Designing a minibinder against a bacterial nucleoside 2-deoxyribosyltransferase

The site on this enzyme posed a problem of mixed chemistry. It consisted largely of loops, in which hydrophobic side chains lay among charged groups and exposed backbone. A binder had to cover the nonpolar patches without leaving the neighboring polar atoms short of partners. Every structure and binding outcome described here was computed, with no experimental measurement behind it.

Target sequence: MTSDSTATRPTALREVFVGGPFLQLVDPKTGLMSESDRLKFHRLIEHFEQRGATVYNAHRREAWGAEFLTAAEATKRDYLEISRSDLFIAFPGVPASAGTHVEIGWASALRKPMVLMLEKEQKHTFLVTGLENQANVEFIWFADPTEIYAHLDTAVDRVLARSGERTTIG

Starting binder, 84 residues: SGEILTIIFDAKVNGTELAVFVQMKKNEDPKTEPDTYVARILFAPKGAPEGFNRAFEALIPSKYVPDEKALKAVVKEEIRKFLQ

Computed backbone of the complex, before any changes:
């Protein structure tokens, strides 16, 4: 019996958490995120959904600002959704998004594969950039958010492959 | 019920002109004060760049919600407390 006739594939990408600054981007005069900020997150959500993943995202869940969850509801949902996701991907934000940084802390402690998009030539939180050799993380540095897509599939494949390697040991 | 109430107004707090956006709904958490709304209060200095909004949650007694002037005054006081 040859149990090794089929190669172990990387973990399938079924559930993705997409995070980033939210309330700091809501215009207090309209109660909504700008069209350009909505497009930034919408495009990222669509990228994964077109590839068959279920995407969790607070911006869409709360209608880009038009709806809201209480702090207790949002915290419970975000933690649960991150816990069940195969990939955590986020913009930590400039200025730094406090909520997103908490979520990065949860994802790294739960050993989730992570992709973090960081603005070039900006200062970022020490404990975010310091994850490079401590967690299963890939960074994508960008000036314009559209630049991330040239690197996104490669970054995702790398973090998933590292997770798949751990599952082949037994 | 689950109806979301929204107010948008300008306020001056500690000498700073703020744009203020509030969403609130009836508080249904039995572990907190009864007869309140849970409010998400978002604000920014007028003219501030995108990305600098502040947000926090507060409980507002239901008696203030029908009176827009009283509600705005309570929200201003909550912002003042948050900023101290």
């Amino acid at each position: 019996m040859t149990s090794d006739s089929t190669a172990t594939r990387p973990t399938a990408l079924r559930e993705v958490f997409v995070g980033g600054p939210f309330l700091q981007l809501v215009d207090p005069k309209t109660g909504l995120m700008s069209e350009s900020d909505r497009l930034k997150f919408h495009r990222l959500i669509e990228h994964f959904e077109q590839r068959g993943a279920t995407v969790y995202n607070a911006h869409r869940r709360e209608a880009w600002g038009a709806e809201f969850l209480t702090a207790a509801e949002a915290t419970k949902r975000d933690y649960l959704e991150i816990s069940r996701s195969d990939l955590f991907i986020a913009f930590p934000g400039v200025p730094a998004s406090a909520g997103t940084h908490v979520e990065i802390g949860w994802a790294s402690a739960l050993r989730k594969p992570m992709v973090l998009m960081l603005e070039k030539e900006q200062k970022h939180t020490f404990l975010v950039t310091g994850l490079e050799n401590q967690a299963n993380v890939e960074f994508i540095w960008f000036a314009d958010p559209t630049e991330i897509y040239a690197h996104l599939d490669t970054a995702v494949d790398r973090v998933l492959a590292r997770s798949g390697e751990r599952t082949t040991i037994g | 019920s689950g109806e979301i109430l929204t107010i948008i107004f300008d306020a001056k707090v500690n000498g700073t002109e703020l744009a203020v956006f509030v969403q609130m709904k009836k508080n249904e958490d039995p572990k907190t004060e009864p007869d309140t709304y849970v409010a998400r209060i978002l604000f920014a200095p007028k003219g501030a760049p995108e990305g600098f909004n502040r947000a926090f949650e507060a409980l507002i007694p239901s008696k203030y919600v029908p009176d827009e002037k009283a509600l705005k005054a309570v929200v201003k006081e909550e912002i003042r407390k948050f900023l101290q």

Each mutant was made from, and compared with, the best design so far, called the baseline. Mutations always refer to the binder, and residues of the enzyme are marked as the target's.

1. The first mutant combined I8→F, A19→M and A44→P, on the first three strands. I8 had packed against target K29, while A19 rested on target P28 and A44 grazed it. The predicted effect was strongly negative, and no reliable pose emerged. Larger side chains may have crowded the target loop, or proline may have disrupted the strand.

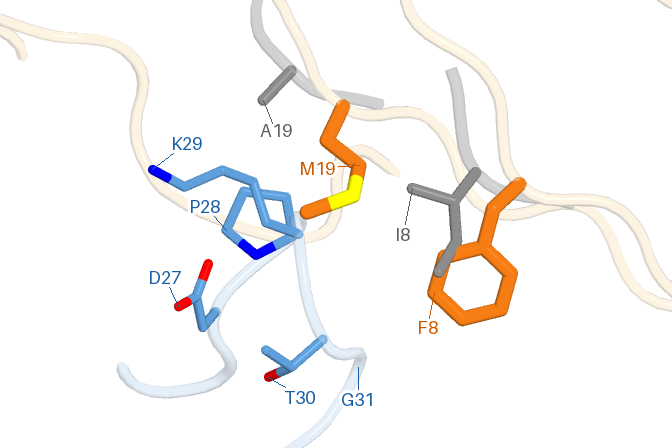
I8→F and A19→M, overlaid on the baseline pose near target P28 and K29, with old side chains gray, new ones orange and target residues blue. Throughout, dashed lines are the polar contacts of just the one model drawn; the discussion ignores those that don't recur across predictions.

2. I4→L and N53→M altered two loop residues. I4 had touched target E67 and F68, and N53 had hydrogen-bonded to the backbone of target L23, Q24 and V26. The pair was computed to be unfavorable. L4 retained only target F68, and M53 packed on the target loop, with a main-chain bond to Q24. Methionine's lack of a polar group to replace the amide was a plausible cost.

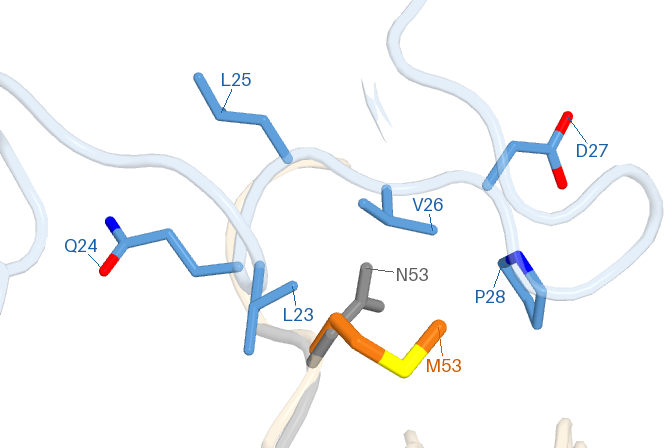
N53→M beside target L23, Q24, V26 and P28.

3. I7→K changed a first-strand residue with no steady target contact. E50→K changed a loop residue that touched target L25, hydrogen-bonded to S34 and lay near the like charge of D37. The result was computed to be highly unfavorable, with no dependable binding mode. The baseline contacts did not explain this.

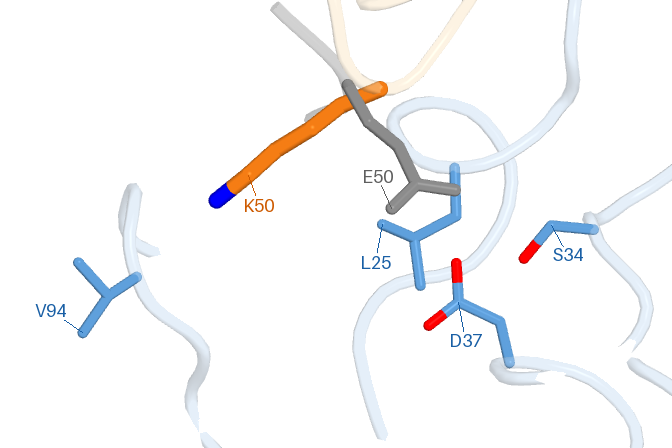
E50→K, overlaid on the baseline pose near target L25, S34 and D37.

4. A19→D and F21→S, on the second strand, accompanied E50→K. A19 had packed on target P28, F21 on target P28 and G31, and E50 had sat near target D37. The predicted effect was positive, and all three mutations entered the baseline. D19 formed a salt bridge with target K29, S21 still touched target P28, and K50 paired with target D37. Turning repulsion into attraction probably helped, although no mutation was isolated. In hindsight, I7→K became the likelier liability in mutant 3.

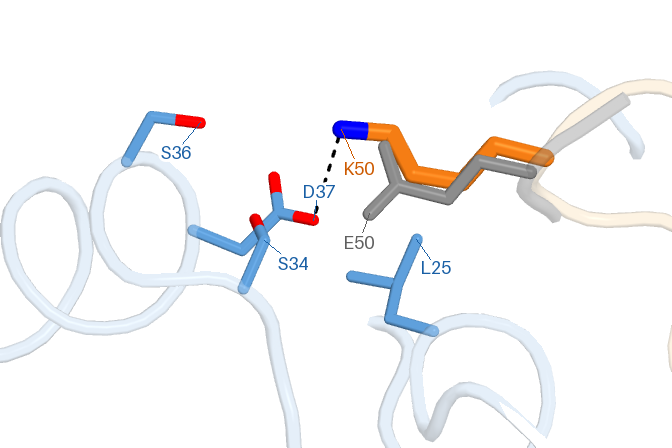
E50→K beside target L25, S34, S36 and D37.

5. S21→E, G51→T and F52→V came next. S21 had touched target P28, and in the binder's loop G51 had shared a backbone hydrogen bond with target Q24 while F52 packed on target P95. The predicted effect was sharply negative, leaving the complex without a credible pose. Two β-branched residues may have distorted the loop, and glutamate may have suited the nonpolar proline poorly.

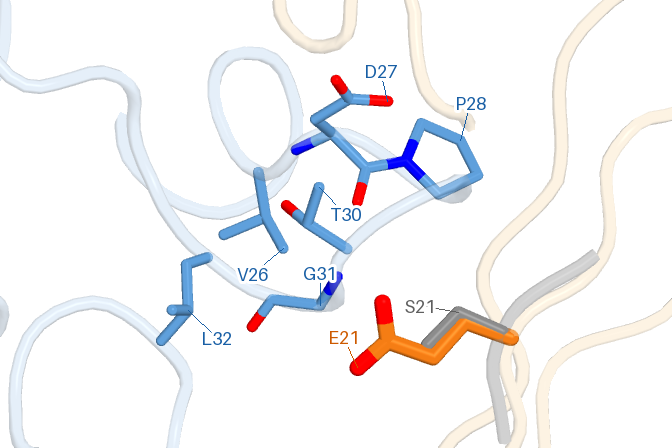
S21→E, overlaid on the baseline pose near target D27, P28 and G31.

6. This mutant carried S21→D, M24→K and E57→R. S21 had met target P28, M24 had brushed target F68, and E57, on the fourth strand, had packed on target T70 and A71 and bonded to the A71 backbone. The set was computed to be very unfavorable, and no pose could be trusted. Arginine probably could not replace glutamate as a hydrogen-bond acceptor, though either of the other new charges could also have been responsible.

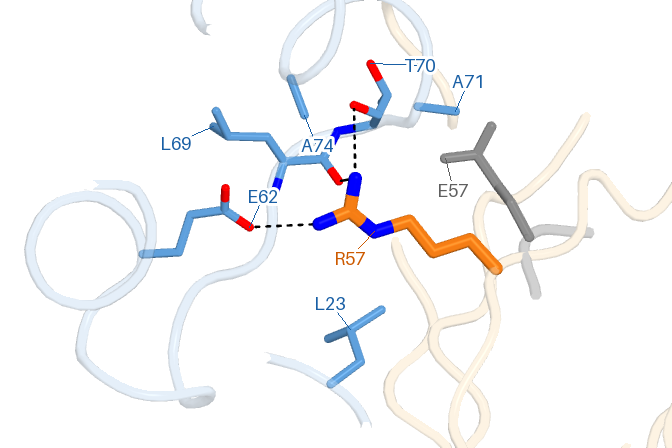
E57→R near target L69, T70 and A71.

7. D19→L was paired with N53→T. D19 had touched target P28 and formed the salt bridge with K29, and N53 had bonded to the backbone of target L23, Q24 and V26. The pair was computed to be favorable and became part of the baseline. L19 packed on target P28 and K29, so that salt bridge appeared dispensable. T53 bonded to the target V26 backbone and, through its own main chain, to target Q24. Unlike methionine, threonine offered a compact polar group, which may have suited this loop.

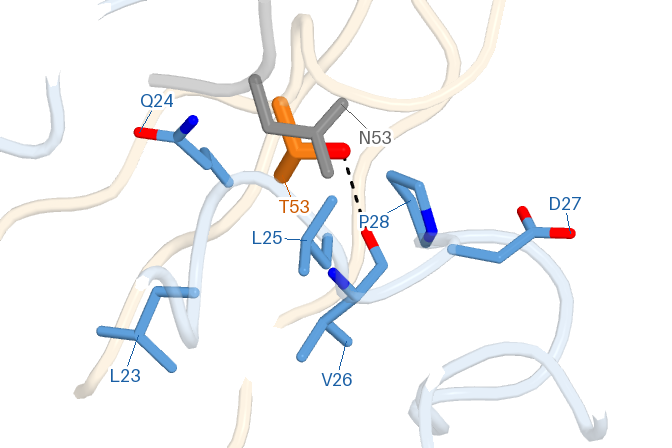
N53→T beside target Q24, V26 and P28.

8. I8→R was introduced with K31→S and R54→Q. By now I8 only skimmed target P28 and K29, and the other two residues had no steady target contact. The predicted effect was positive, and the three mutations were carried forward. R8 packed on target T30 and hydrogen-bonded to its backbone, while S31 and Q54 stayed clear of the target. Arginine's reach was the most visible explanation, but the removal of positive charges elsewhere may have contributed.

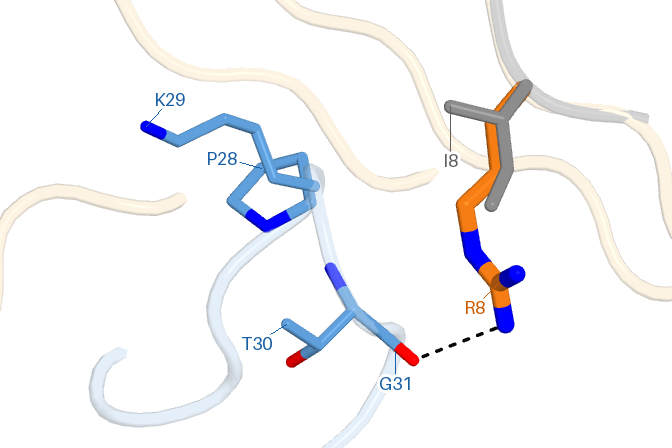
I8→R beside target K29, T30 and G31.

9. F52→M, T53→I and A55→D affected the binder's loop and fourth strand. F52 had packed on target P95, T53 had bonded to target Q24 and V26, and A55 had rested on target L23. A large negative effect was predicted. M52 lost steady contact, I53 packed without hydrogen bonds, and D55 lay against target L23. Polarity thus seemed misplaced twice, removed beside backbone and added beside a leucine.

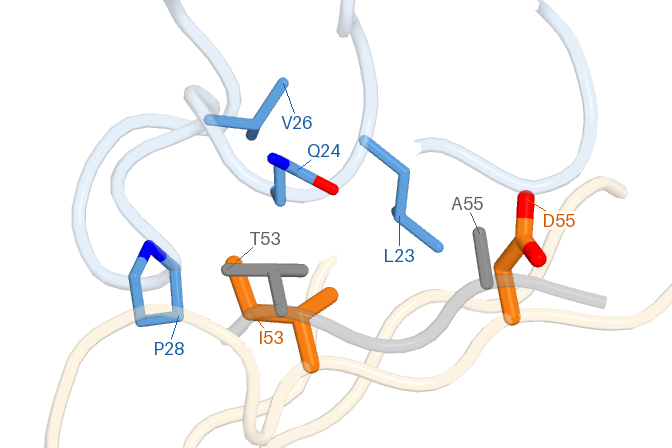
T53→I and A55→D beside target L23, Q24, V26 and P28.

10. F43→E replaced a third-strand residue that scarcely reached target P28, and G51→Y replaced the glycine bonded to target Q24. The combination was computed to be strongly unfavorable and yielded no convincing pose. Glutamate may have destabilized the binder's fold, or the loop may have needed glycine's conformational freedom.

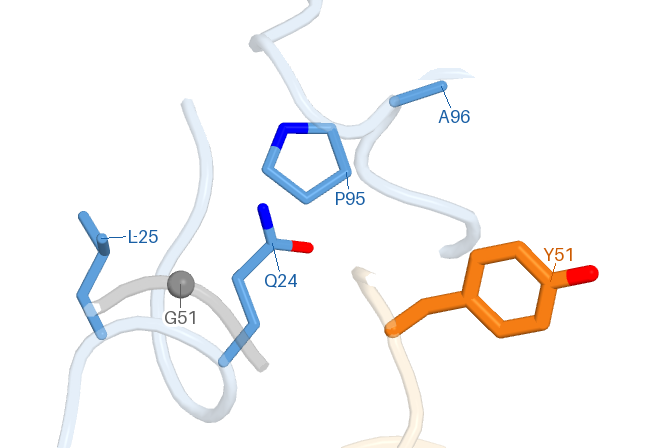
G51→Y, overlaid on the baseline pose near target Q24, L25 and P95.

11. F52→L and E57→Q modified the residues facing target P95 and target T70 and A71, respectively. The predicted effect was essentially neutral, and the baseline was retained. L52 made only marginal contact, and G51 lost its bond to target Q24. Q57 kept the bond to the target A71 backbone and added one to that of L69. Position 57 therefore seemed not to require a negative charge, although gains may have offset losses.

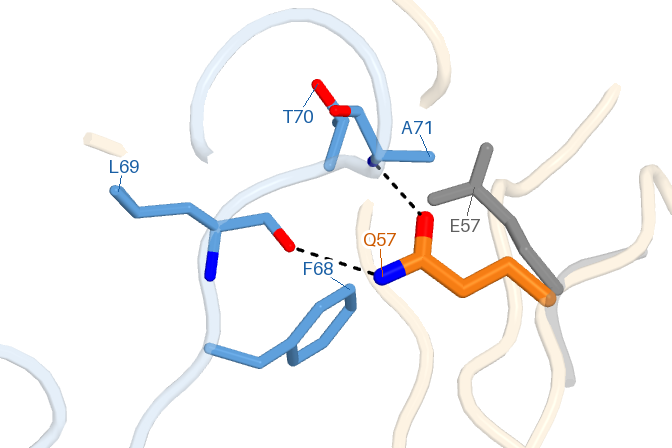
E57→Q beside target F68, L69, T70 and A71.

12. I4→F and F52→Y changed the residues packed on target E67 and F68 and on target P95. The computed outcome was much like the baseline's, and neither was adopted. F4 kept the same partners, while Y52 exchanged the proline contact for a main-chain bond to target Q24. Binder Q23 and K25 each gave up a bond to target backbone. Both mutated positions apparently tolerated these aromatic side chains.

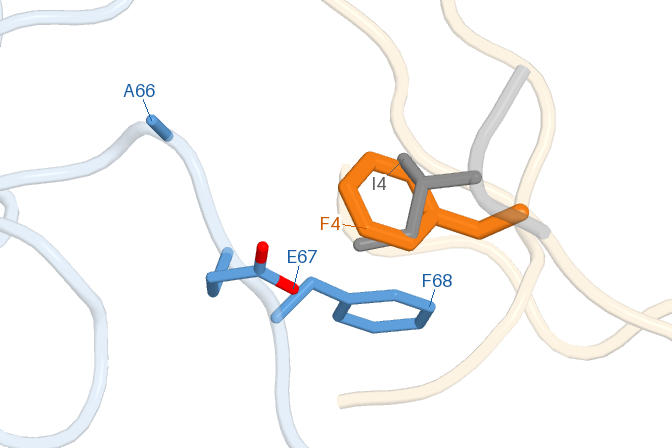
I4→F beside target A66, E67 and F68.

13. Q23→F joined G51→Y and T53→G. Q23, on the second strand, had bonded to the backbone of target G65 and A66 and packed on F68, while G51 and T53 had both bonded to target Q24. The predicted effect was markedly negative. F23 packed more widely, Y51 touched target L25, and G53 hardly reached the target. None retained its hydrogen bonds, for which added packing was probably a poor substitute.

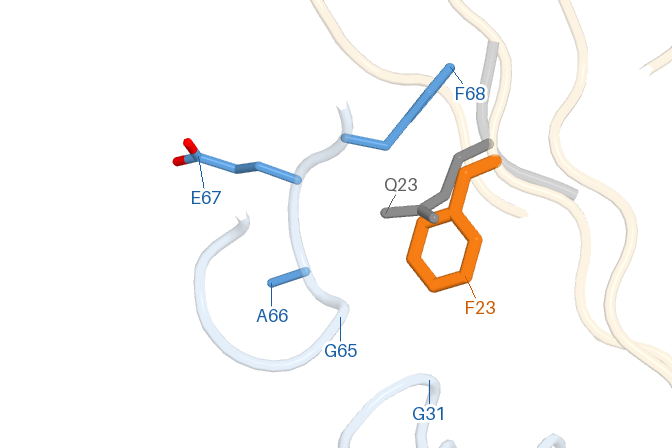
Q23→F beside target G31, G65, A66 and F68.

14. I4→T, V38→A and F52→L reduced side chains that had packed on target E67 and F68, T70, and P95, respectively. This was computed to be highly unfavorable. T4 and third-strand A38 lost steady contact, and L52 only grazed target Q24. Since F52→L had been tolerated in mutant 11, the lost packing at position 4 or 38 was the likelier cause.

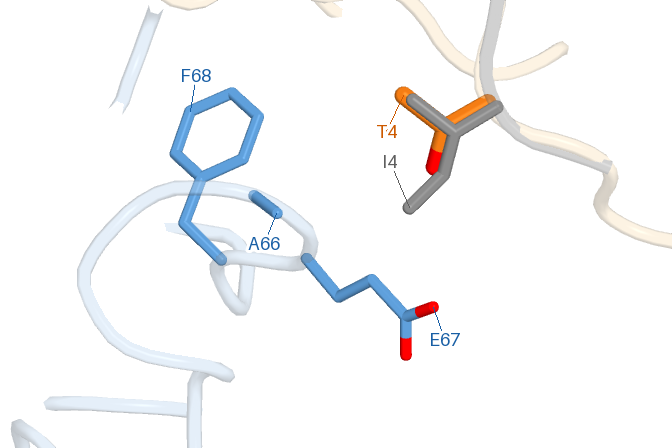
I4→T near target A66, E67 and F68.

15. R8→I restored a starting residue, alongside F43→V and F52→E. R8 had bonded to target T30, F43 had brushed target P28, and F52 had covered target P95. The predicted effect was negative. I8 packed on target K29, V43 remained peripheral, and E52 left the proline, while G51 lost its bond to target Q24. The result was consistent with a useful role for R8 but did not isolate it.

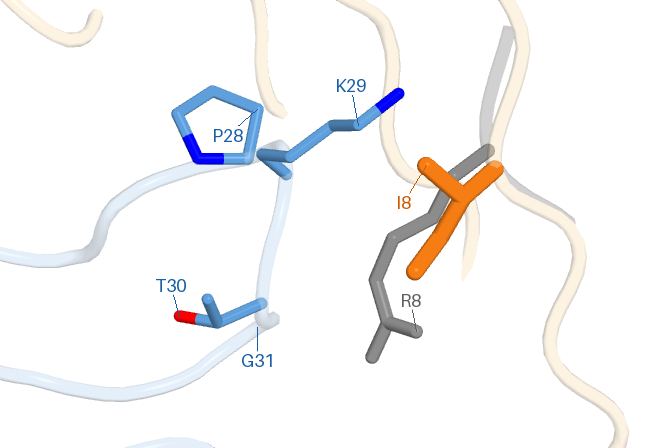
R8→I beside target P28, K29 and T30.

16. Q23→H, G51→L and E57→Y replaced residues bonded to the target backbone at G65 and A66, Q24, and A71, respectively. The mutant was computed to be unfavorable. H23 kept only the bond to target G65, L51 touched target D27, and Y57 bonded to target L69 instead. The salt bridges from binder R40 to target E62 and from binder K50 to target D37 also disappeared, suggesting that the bulkier residues had shifted the interface.

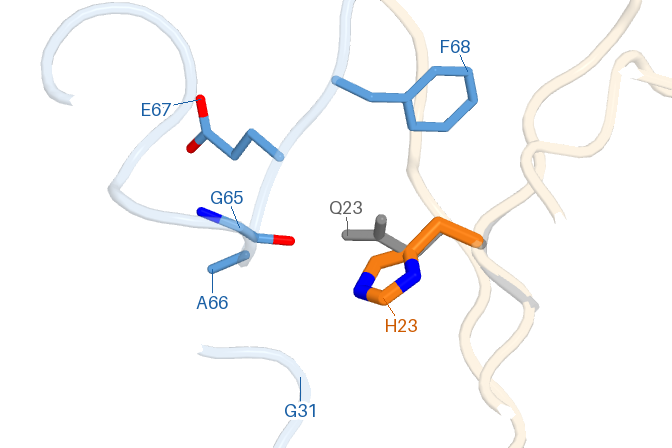
Q23→H beside target G65, A66 and F68.

17. K25→G, R40→E and A55→P each fell on a strand. K25 and R40 had packed on target F68 and formed salt bridges with target E73 and E62, respectively, and R40 and A55 had touched target L23. The predicted effect was severely negative, with no well-defined complex. Charge reversal beside an acidic patch was a likely cause, although glycine and proline could also have weakened the sheet.

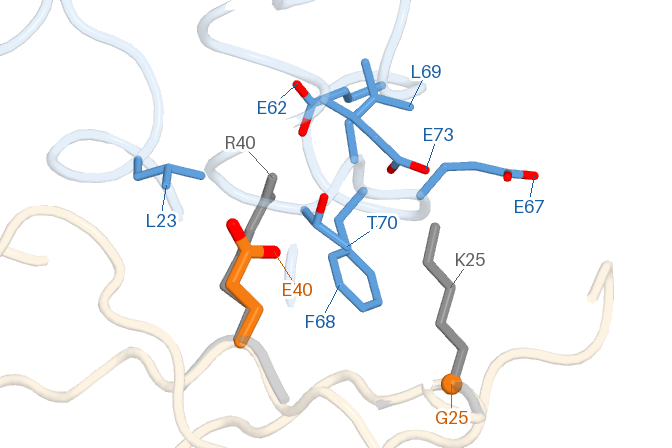
R40→E and K25→G, overlaid on the baseline pose near target E62, F68 and E73.

18. I4→K, Q23→R and K50→R altered the packing on target E67 and F68, the bonds to target G65 and A66, and the pairing with target D37. Little change was predicted, and the baseline stood. K4 and R23 formed salt bridges with target E67, and R50 kept target D37 but approached the like charge of target K40. Binder R40 lost its bridge to target E62, and binder K25 and G51 lost backbone bonds, so gains and losses may have cancelled.

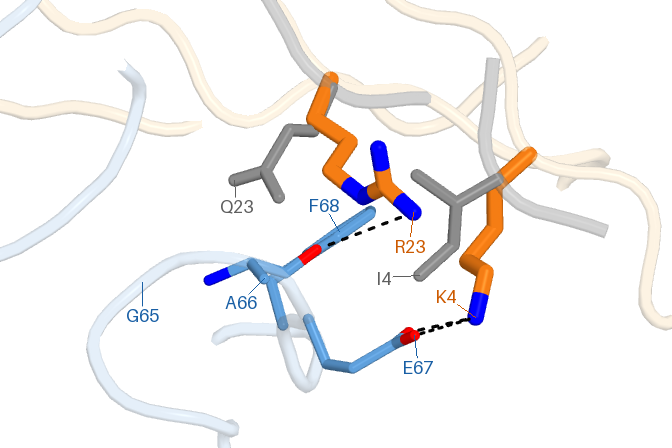
Q23→R and I4→K beside target A66, E67 and F68.

The best design overall was mutant 8, which was computed to be far more favorable than the start. Its confidently predicted complex carried I8→R, A19→L, F21→S, K31→S, E50→K, N53→T and R54→Q.

Final binder: SGEILTIRFDAKVNGTELLVSVQMKKNEDPSTEPDTYVARILFAPKGAPKGFTQAFEALIPSKYVPDEKALKAVVKEEIRKFLQ

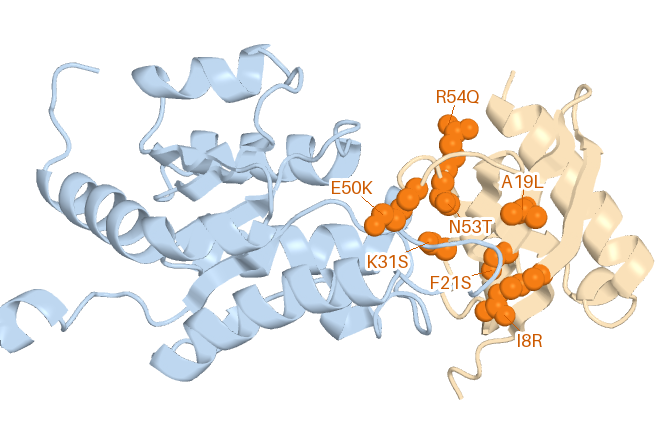
The whole final complex, with the target pale blue, the binder pale orange and side chains that differ from the start as orange spheres.

Taken together, the predictions favored a binder that gave the target's exposed backbone polar partners. R8 served target T30, Q23 served target G65 and A66, and a compact polar residue at 53, with glycine at 51, held the loop around target Q24 and V26. At 57, glutamate or glutamine suited target A71. Basic residues were preferred opposite the acids, with K25 facing target E73, R40 facing target E62, and lysine or arginine at 50 facing target D37. Packing came from I4 on target F68, V38 on target T70, L42 on target V26 and A55 on target L23, while L19, S21 and A44 surrounded target P28. F52 covered target P95, although leucine and tyrosine were tolerated there.

Because mutations came in groups, the warnings were inferences. The predictions disfavored replacing glycine 51, nonpolar residues at 53, acids at 21, 40 or 55, shrinking positions 4 and 38 together, and proline in the strands. Extra packing or salt bridges brought no predicted gain when established hydrogen bonds were lost in exchange.